# Reshaping a minibinder against an archaeal DUF35 protein

The target was a DUF35 domain-containing protein from Archaea.

Target sequence: MSGLPVIKSRKLEITYNIPISKTVRFWEGLKEGKILATRCRNCGKLHFPPAADCSQCYSSDMEWVELSGEGRLVTYTHVIVRPKSFQEEQPYTVGIAELKEGVKVLAWLTDVKRKDIKIGMELKMVPKQLPDGRIAYVFKPLTTRE

Starting binder: GRVLRVSYVFILTDDDDTFILIIDIETESGEDGKELVSRLAREFARSVGSPEARERLRRAAREMERAFDELDNQ

Backbone model:
């Protein structure tokens, strides 16, 4: 009895399309509490997710830089799933923030109630360890202490 | 500032239950709104096993993207 169509509410998995051979440093940085990006040494364009080659001038001369993680919410959505059996995992709030450095990042919004979310609110992008041991990143309101 | 809003109610029926999925997007630009729609559609498609359900998700995503295009042209 393996084929019962049971639909469970679960968190959306945000897929990070970052080439593994060039991205080990990104994930290591995340474990150290750093948000790393790449910047083209030839033209200065900043890339997040980190990229091995510049999308503007096609140079492969890229340097790693640390982002502040501070930005503003420019897009968000609530994902509300009924029935009640999925209630504990909702709502899901996913947003896009524009960081001070000018790059746009998509991640979960945490530590904020649905009604308090508004376009333009200041956010901090922070590493988060998942229950299964993986490391990811999320947004929190910038005024969240500690 | 100008804020675009698109809401979509997605009804997915399974076995003994009916899922009502509400996606309510606010965004500063249609381009960012479409990016979010595209990302959500991919994530939901991974959770749904049938080709028919995946096609319905793609159609809904295209409808939402068109809505953003229309709002940007106003």
């Amino acid at each position: 009895m393996s084929g019962l169509p049971v639909i469970k509410s679960r968190k959306l998995e945000i897929t990070y399309n970052i080439p593994i051979s060039k991205t080990v440093r990104f994930w290591e940085g995340l474990k150290e509490g750093k948000i790393l990006a790449t910047r083209c040494r030839n033209c200065g364009k900043l890339h997040f997710p980190p990229a091995a080659d510049c999308s503007q001038c096609y140079s492969s001369d890229m340097e790693w830089v640390e982002l502040s993680g501070e930005g503003r919410l420019v897009t968000y959505t609530h994902v509300i799933v009924r029935p009640k059996s999925f209630q504990e995992e909702q709502p899901y709030t996913v947003g896009i923030a524009e960081l001070k450095e000018g790059v746009k990042v998509l991640a979960w919004l945490t530590d904020v109630k649905r009604k308090d979310i508004k376009i333009g609110m200041e956010l901090k992008m922070v590493p988060k360890q998942l229950p299964d041991g993986r490391i990811a990143y999320v947004f929190k309101p910038l005024t969240t202490r500690e | 500032g100008r804020v675009l809003r698109v809401s979509y109610v997605f009804i997915l029926t399974d076995d003994d239950d009916t899922f009502i999925l509400i996606i309510d997007i606010e965004t500063e630009s249609g381009e960012d709104g479409k990016e979010l729609v595209s990302r959500l559609a991919r994530e939901f498609a991974r959770s749904v096993g049938s080709p028919e359900a995946r096609e319905r998700l793609r159609r809904a995503a295209r409808e939402m993207e068109r809505a953003f295009d229309e709002l940007d042209n106003q």

All structures and outcomes here were predicted by computer, and none was measured in an experiment.

## The binder's second strand and its surroundings

The first variant combined the binder swaps D15I and E28F, and the modelled interaction got much weaker. D15, in a loop, had made no steady contact. E28, just beyond the second strand, had formed a backbone hydrogen bond with target V74 and rested against target V74 and I119. The variant could not be placed reliably on the target. Disturbing E28 seemed the likelier cause, although the pair did not separate the swaps.

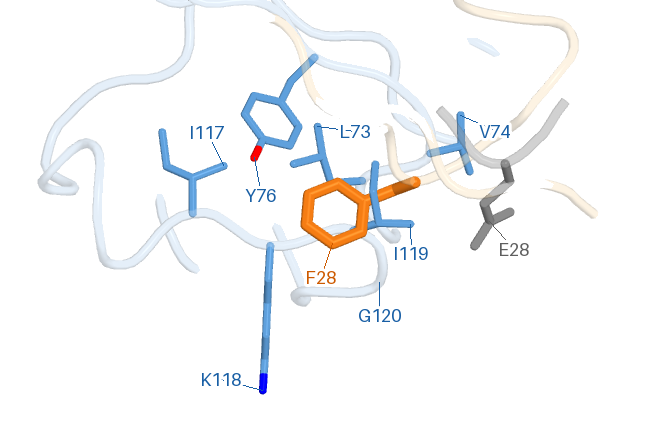
E28F overlaid on the earlier pose, with the old side chain gray, the new one orange, and target residues including V74, Y76 and I119 blue. Only one of the repeated predictions is pictured each time, with dashes for its possible hydrogen bonds; the discussion ignores those that don't recur across predictions.

I20W with E43L was predicted to be harmful. Binder I20 had paired its backbone with target R82, while E43, on the binder's first helix, had lain along target L12, E13 and I14 and hydrogen-bonded to T15. Leucine cannot form side-chain hydrogen bonds and tryptophan adds bulk, but without a dependable pose neither explanation could be confirmed.

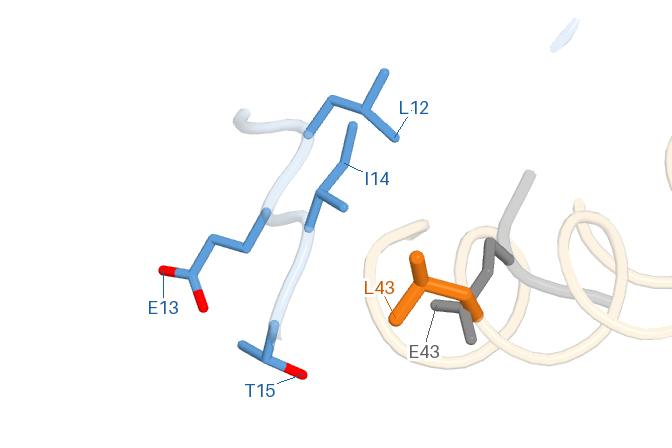
E43L beside target L12, E13, I14 and T15.

Combining L21A and I25K greatly weakened the modelled interaction. Both strand residues had only grazed the target, L21 near target V79 to V81 and I25 near target T75 to T77. The variant's placement was uncertain, and such light contacts did not explain so large a loss. The starting design remained the baseline.

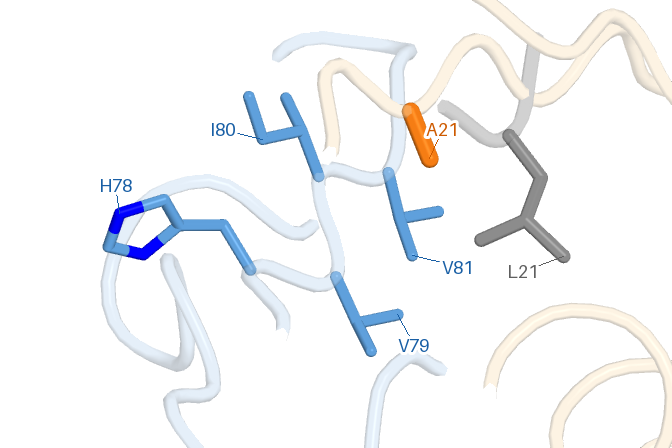
L21A overlaid on the earlier pose near target V79, I80 and V81.

With E26V alone, the modelled interaction got stronger. Valine gave up glutamate's side-chain hydrogen bond to target Y76 but kept the backbone bond to that residue and the contacts with target Y76 and I119. Binder I23 also settled against target V79. Valine is nonpolar and branched at its beta carbon, a shape that favors strands, so it probably suited both its neighbors and the backbone. This variant became the baseline.

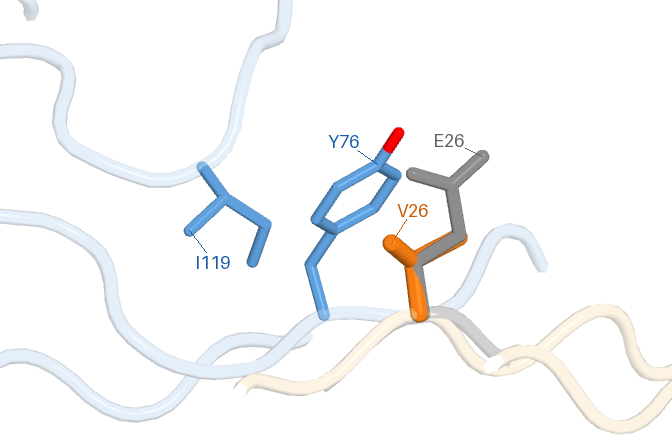
E26V beside target Y76 and I119.

V26S, at the same position, was predicted to be harmful. Serine retained valine's partners, but the contact between binder I23 and target V79 disappeared, and new hydrogen bonds from binder E43 and R46 to target T15 did not compensate. Since valine outperformed both a longer and a smaller polar residue, the site appeared to prefer a nonpolar strand former. V26 stayed.

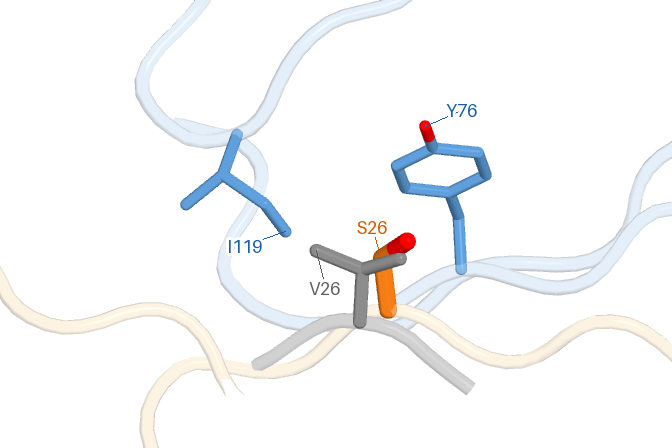
V26S beside target Y76 and I119.

The pair L21I and I25T strengthened the modelled interaction. Binder I21 still only brushed the target, whereas T25 replaced isoleucine's nonpolar contact with target T77 by a hydrogen bond. Binder L36 also gained contact with target L106, and binder E43 with target E13 and T15. Threonine plausibly helped by adding a hydroxyl while preserving beta branching, though its share was not isolated. Both swaps entered the baseline.

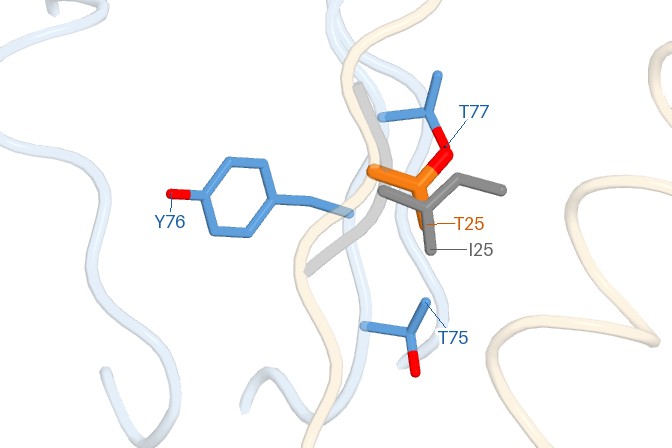
I25T beside target T75, Y76 and T77.

## The end of the strand and the start of the helix

The single swap E28M made the modelled interaction much weaker. In the baseline, binder E28 formed a salt bridge with target R72 in addition to its contacts with target V74 and I119. With methionine, no trustworthy pose emerged. Methionine has similar reach but no charge, which suggested that the carboxylate mattered and that a hydrophobic side chain could not stand in for it.

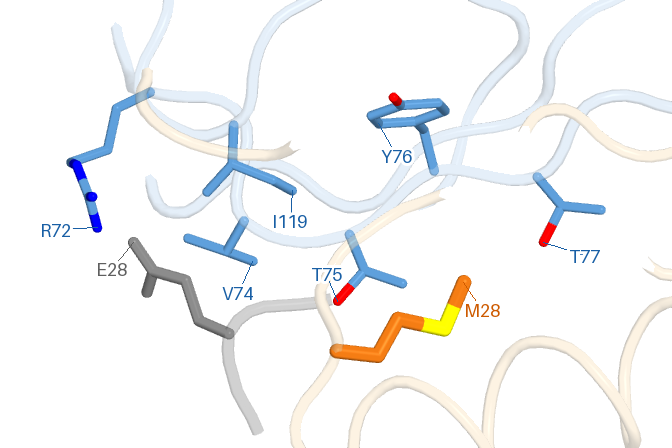
E28M overlaid on the earlier pose near target R72, V74 and I119.

T25N together with D32Q was predicted to be very harmful. Binder T25 had hydrogen-bonded to target T77, and binder D32 had formed a salt bridge with target K104. Both replacements were polar, but asparagine lacks beta branching and glutamine lacks the negative charge. Either loss could have mattered, and the variant's position was too uncertain to tell.

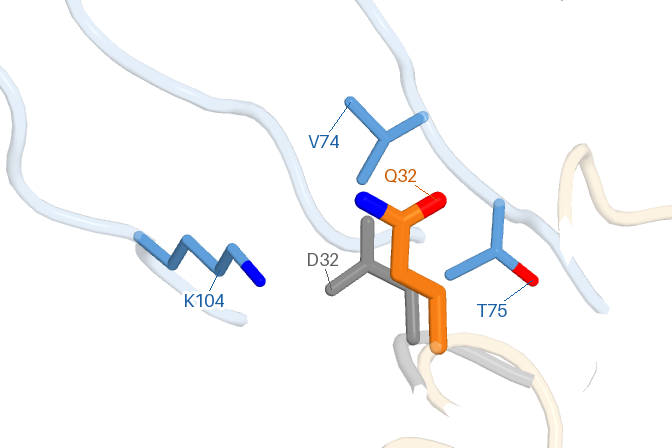
D32Q beside target V74, T75 and K104.

When I20M was paired with T25F, the modelled interaction got far weaker. Binder F25 lay against target T77 without the hydrogen bond, and binder M20 no longer paired its backbone with target R82. The binder shifted, gaining some contacts but separating its F19 from target F86 and its I22 from target I80. The large ring may have displaced the strand, although methionine could also have contributed.

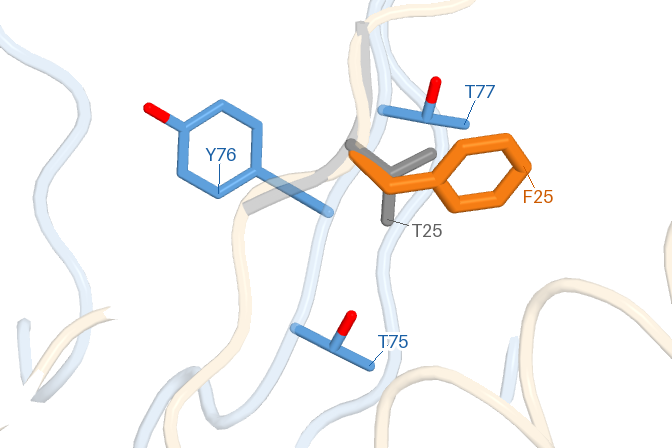
T25F beside target T75, Y76 and T77.

D32E weakened the modelled interaction. Glutamate kept the contact and salt bridge with target K104, and binder F19 gained a contact with target V81, so the contacts did not explain the result. The longer, more flexible side chain may have been costlier to hold in place. The baseline retained D32.

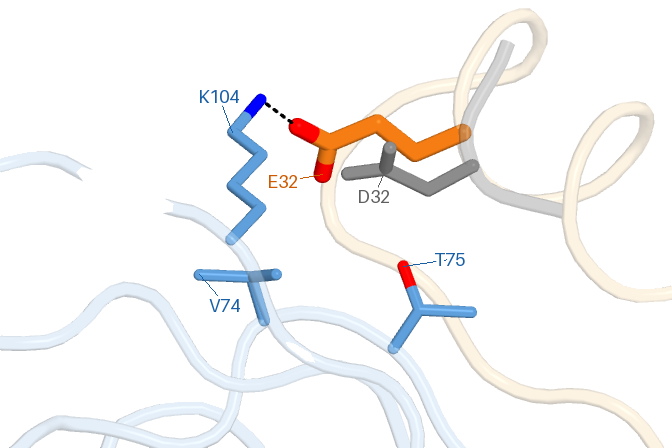
D32E beside target V74, T75 and K104.

## The face of the helix

E43M with R46I was predicted to be harmless, leaving the interaction about the same. Both binder positions lost their hydrogen bonds to target T15. Instead, M43 rested on target I14 and I46 on target N17, while binder F19, L40 and F44 gained nonpolar contacts. Added packing may have offset the lost polar bonds. Neither swap was carried forward.

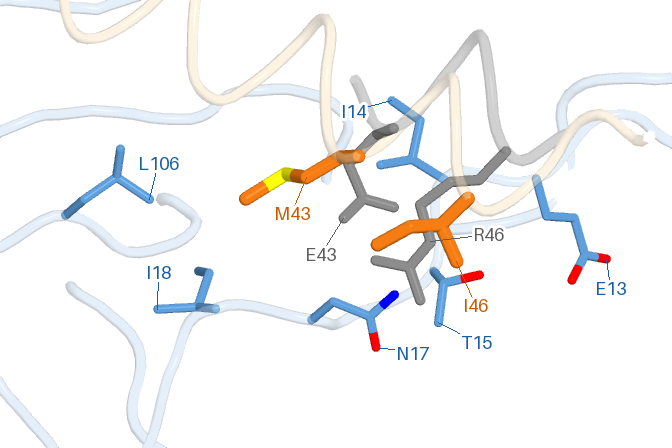
E43M and R46I near target E13, I14, T15 and N17.

L40K sharply weakened the modelled interaction. Binder L40 had sat against target T77, with the nonpolar target residues V79, V94 and L106 nearby. The lysine variant had no reliable placement, probably because burying a charge in such surroundings is costly.

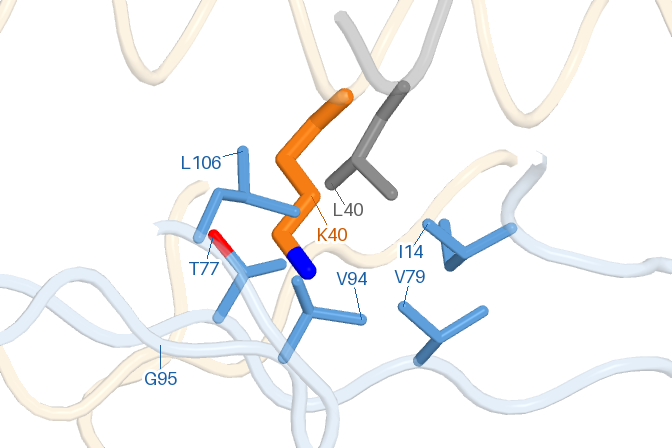
L40K overlaid on the earlier pose among target T77, V79, V94 and L106.

For D16A plus E43D, the prediction was a much weaker interaction. Binder D16 had merely skimmed target P5, whereas binder E43 had engaged target E13, I14 and T15. The new arrangement could not be resolved. Lost T15 bonds alone seemed an insufficient explanation, since the methionine variant had tolerated that loss. Aspartate's short reach and low helix propensity were possible causes, as was the altered loop.

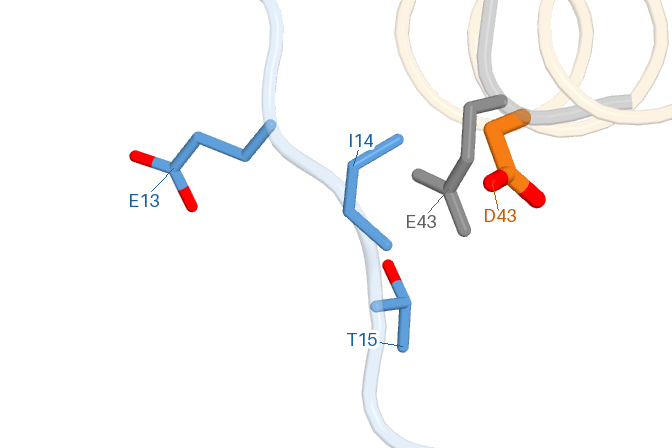
E43D overlaid on the earlier pose near target E13, I14 and T15.

## The strand's flanks and the neighboring helix

D17E left the modelled interaction essentially unchanged. This binder position exchanged a contact with target F86 for a salt bridge with target R10, apparently an even trade. The baseline kept D17.

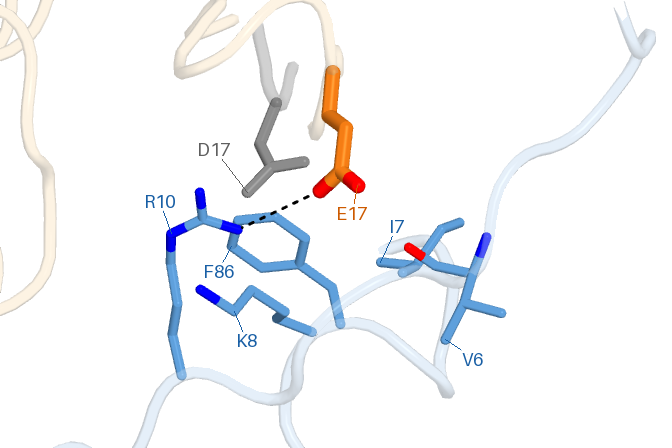
D17E near target K8, R10 and F86.

Together, E28L and F44Y were predicted to be strongly harmful. Leucine removed the charge that had paired with target R72, and tyrosine added a hydroxyl to a ring that had nestled against target L12 and V79. No credible pose resulted. Because E28M alone had caused a large predicted loss, this variant said little about tyrosine itself.

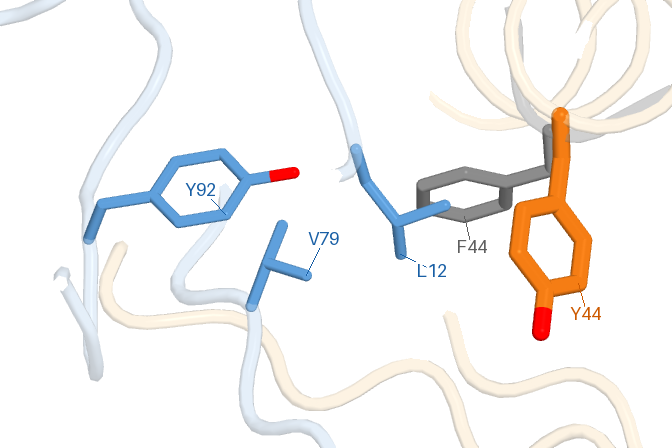
F44Y overlaid on the earlier pose near target L12, V79 and Y92.

The combination of I20E and I22E was predicted to be helpful. Both glutamates formed salt bridges with target R82 while preserving their backbone bonds, E20 to target R82 and E22 to target I80. Binder F19, F44 and S47 gained contacts along target L12 to I14, although binder E43 lost some of its own. The acids probably added charge complementarity to intact strand pairing, but neither could be credited alone. Both joined the baseline.

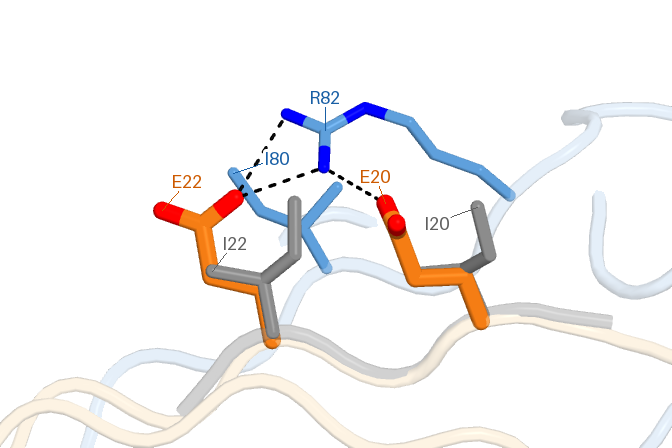
I20E and I22E beside target I80 and R82.

D17E with F44L was predicted to be harmless but brought no gain. Binder D17 had formed a salt bridge with target R10 in this baseline, and glutamate lost it, reversing the earlier pattern. Binder L44 kept target L12 and reached E13 but let go of I14 and V79. Gains and losses elsewhere may have evened out the result, and neither swap was kept.

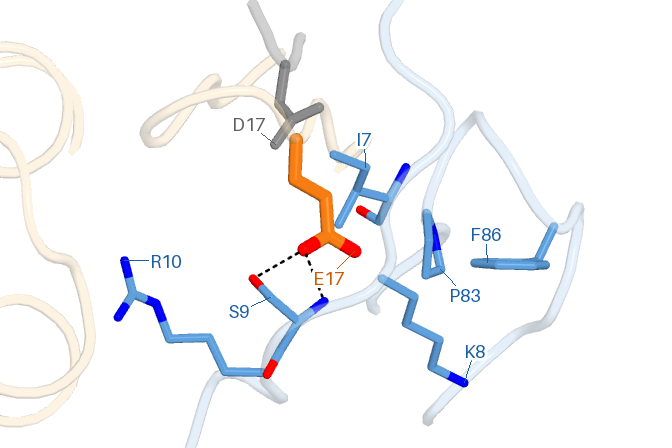
D17E near target I7, K8, R10 and P83.

## The whole interface

The best design carried I20E, L21I, I22E, I25T and E26V, and its modelled interaction was much stronger than that of the starting binder.

Final binder: GRVLRVSYVFILTDDDDTFEIEIDTVTESGEDGKELVSRLAREFARSVGSPEARERLRRAAREMERAFDELDNQ

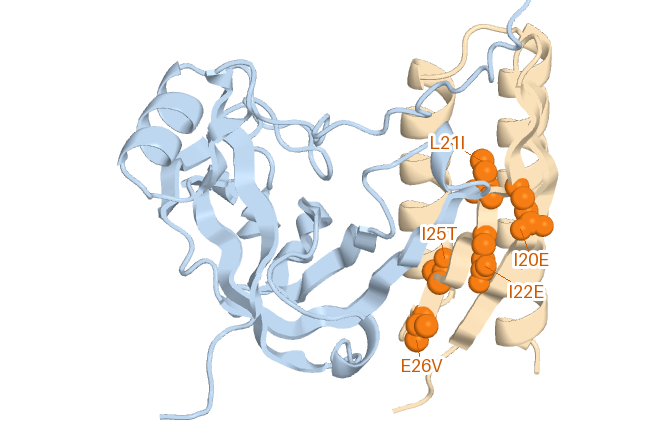
The final complex, with the target pale blue, the binder pale orange and the side chains changed from the start as orange spheres.

The predictions favored a binder strand whose backbone, at positions 20, 22, 24, 26 and 28, paired with target R82, I80, H78, Y76 and V74. Along it they preferred compact, beta-branched side chains: valine at 26 against target Y76 and I119, and threonine at 25, introduced with isoleucine at 21, beside target T77. They also favored acids facing the target's basic residues, with glutamates at 20 and 22 for R82, glutamate at 28 for R72, and the shorter aspartate at 32 for K104. Binder F19, L36, L40 and F44 supplied the nonpolar surface.

Positions 17, 43, 44 and 46 tolerated some swaps without predicted benefit. The clearest things to avoid were a hydrophobic replacement at 28, lysine at 40, serine or glutamate at 26, and a longer acid at 32. Lysine, asparagine and phenylalanine at 25 were also disfavored, though each was seen only alongside another swap.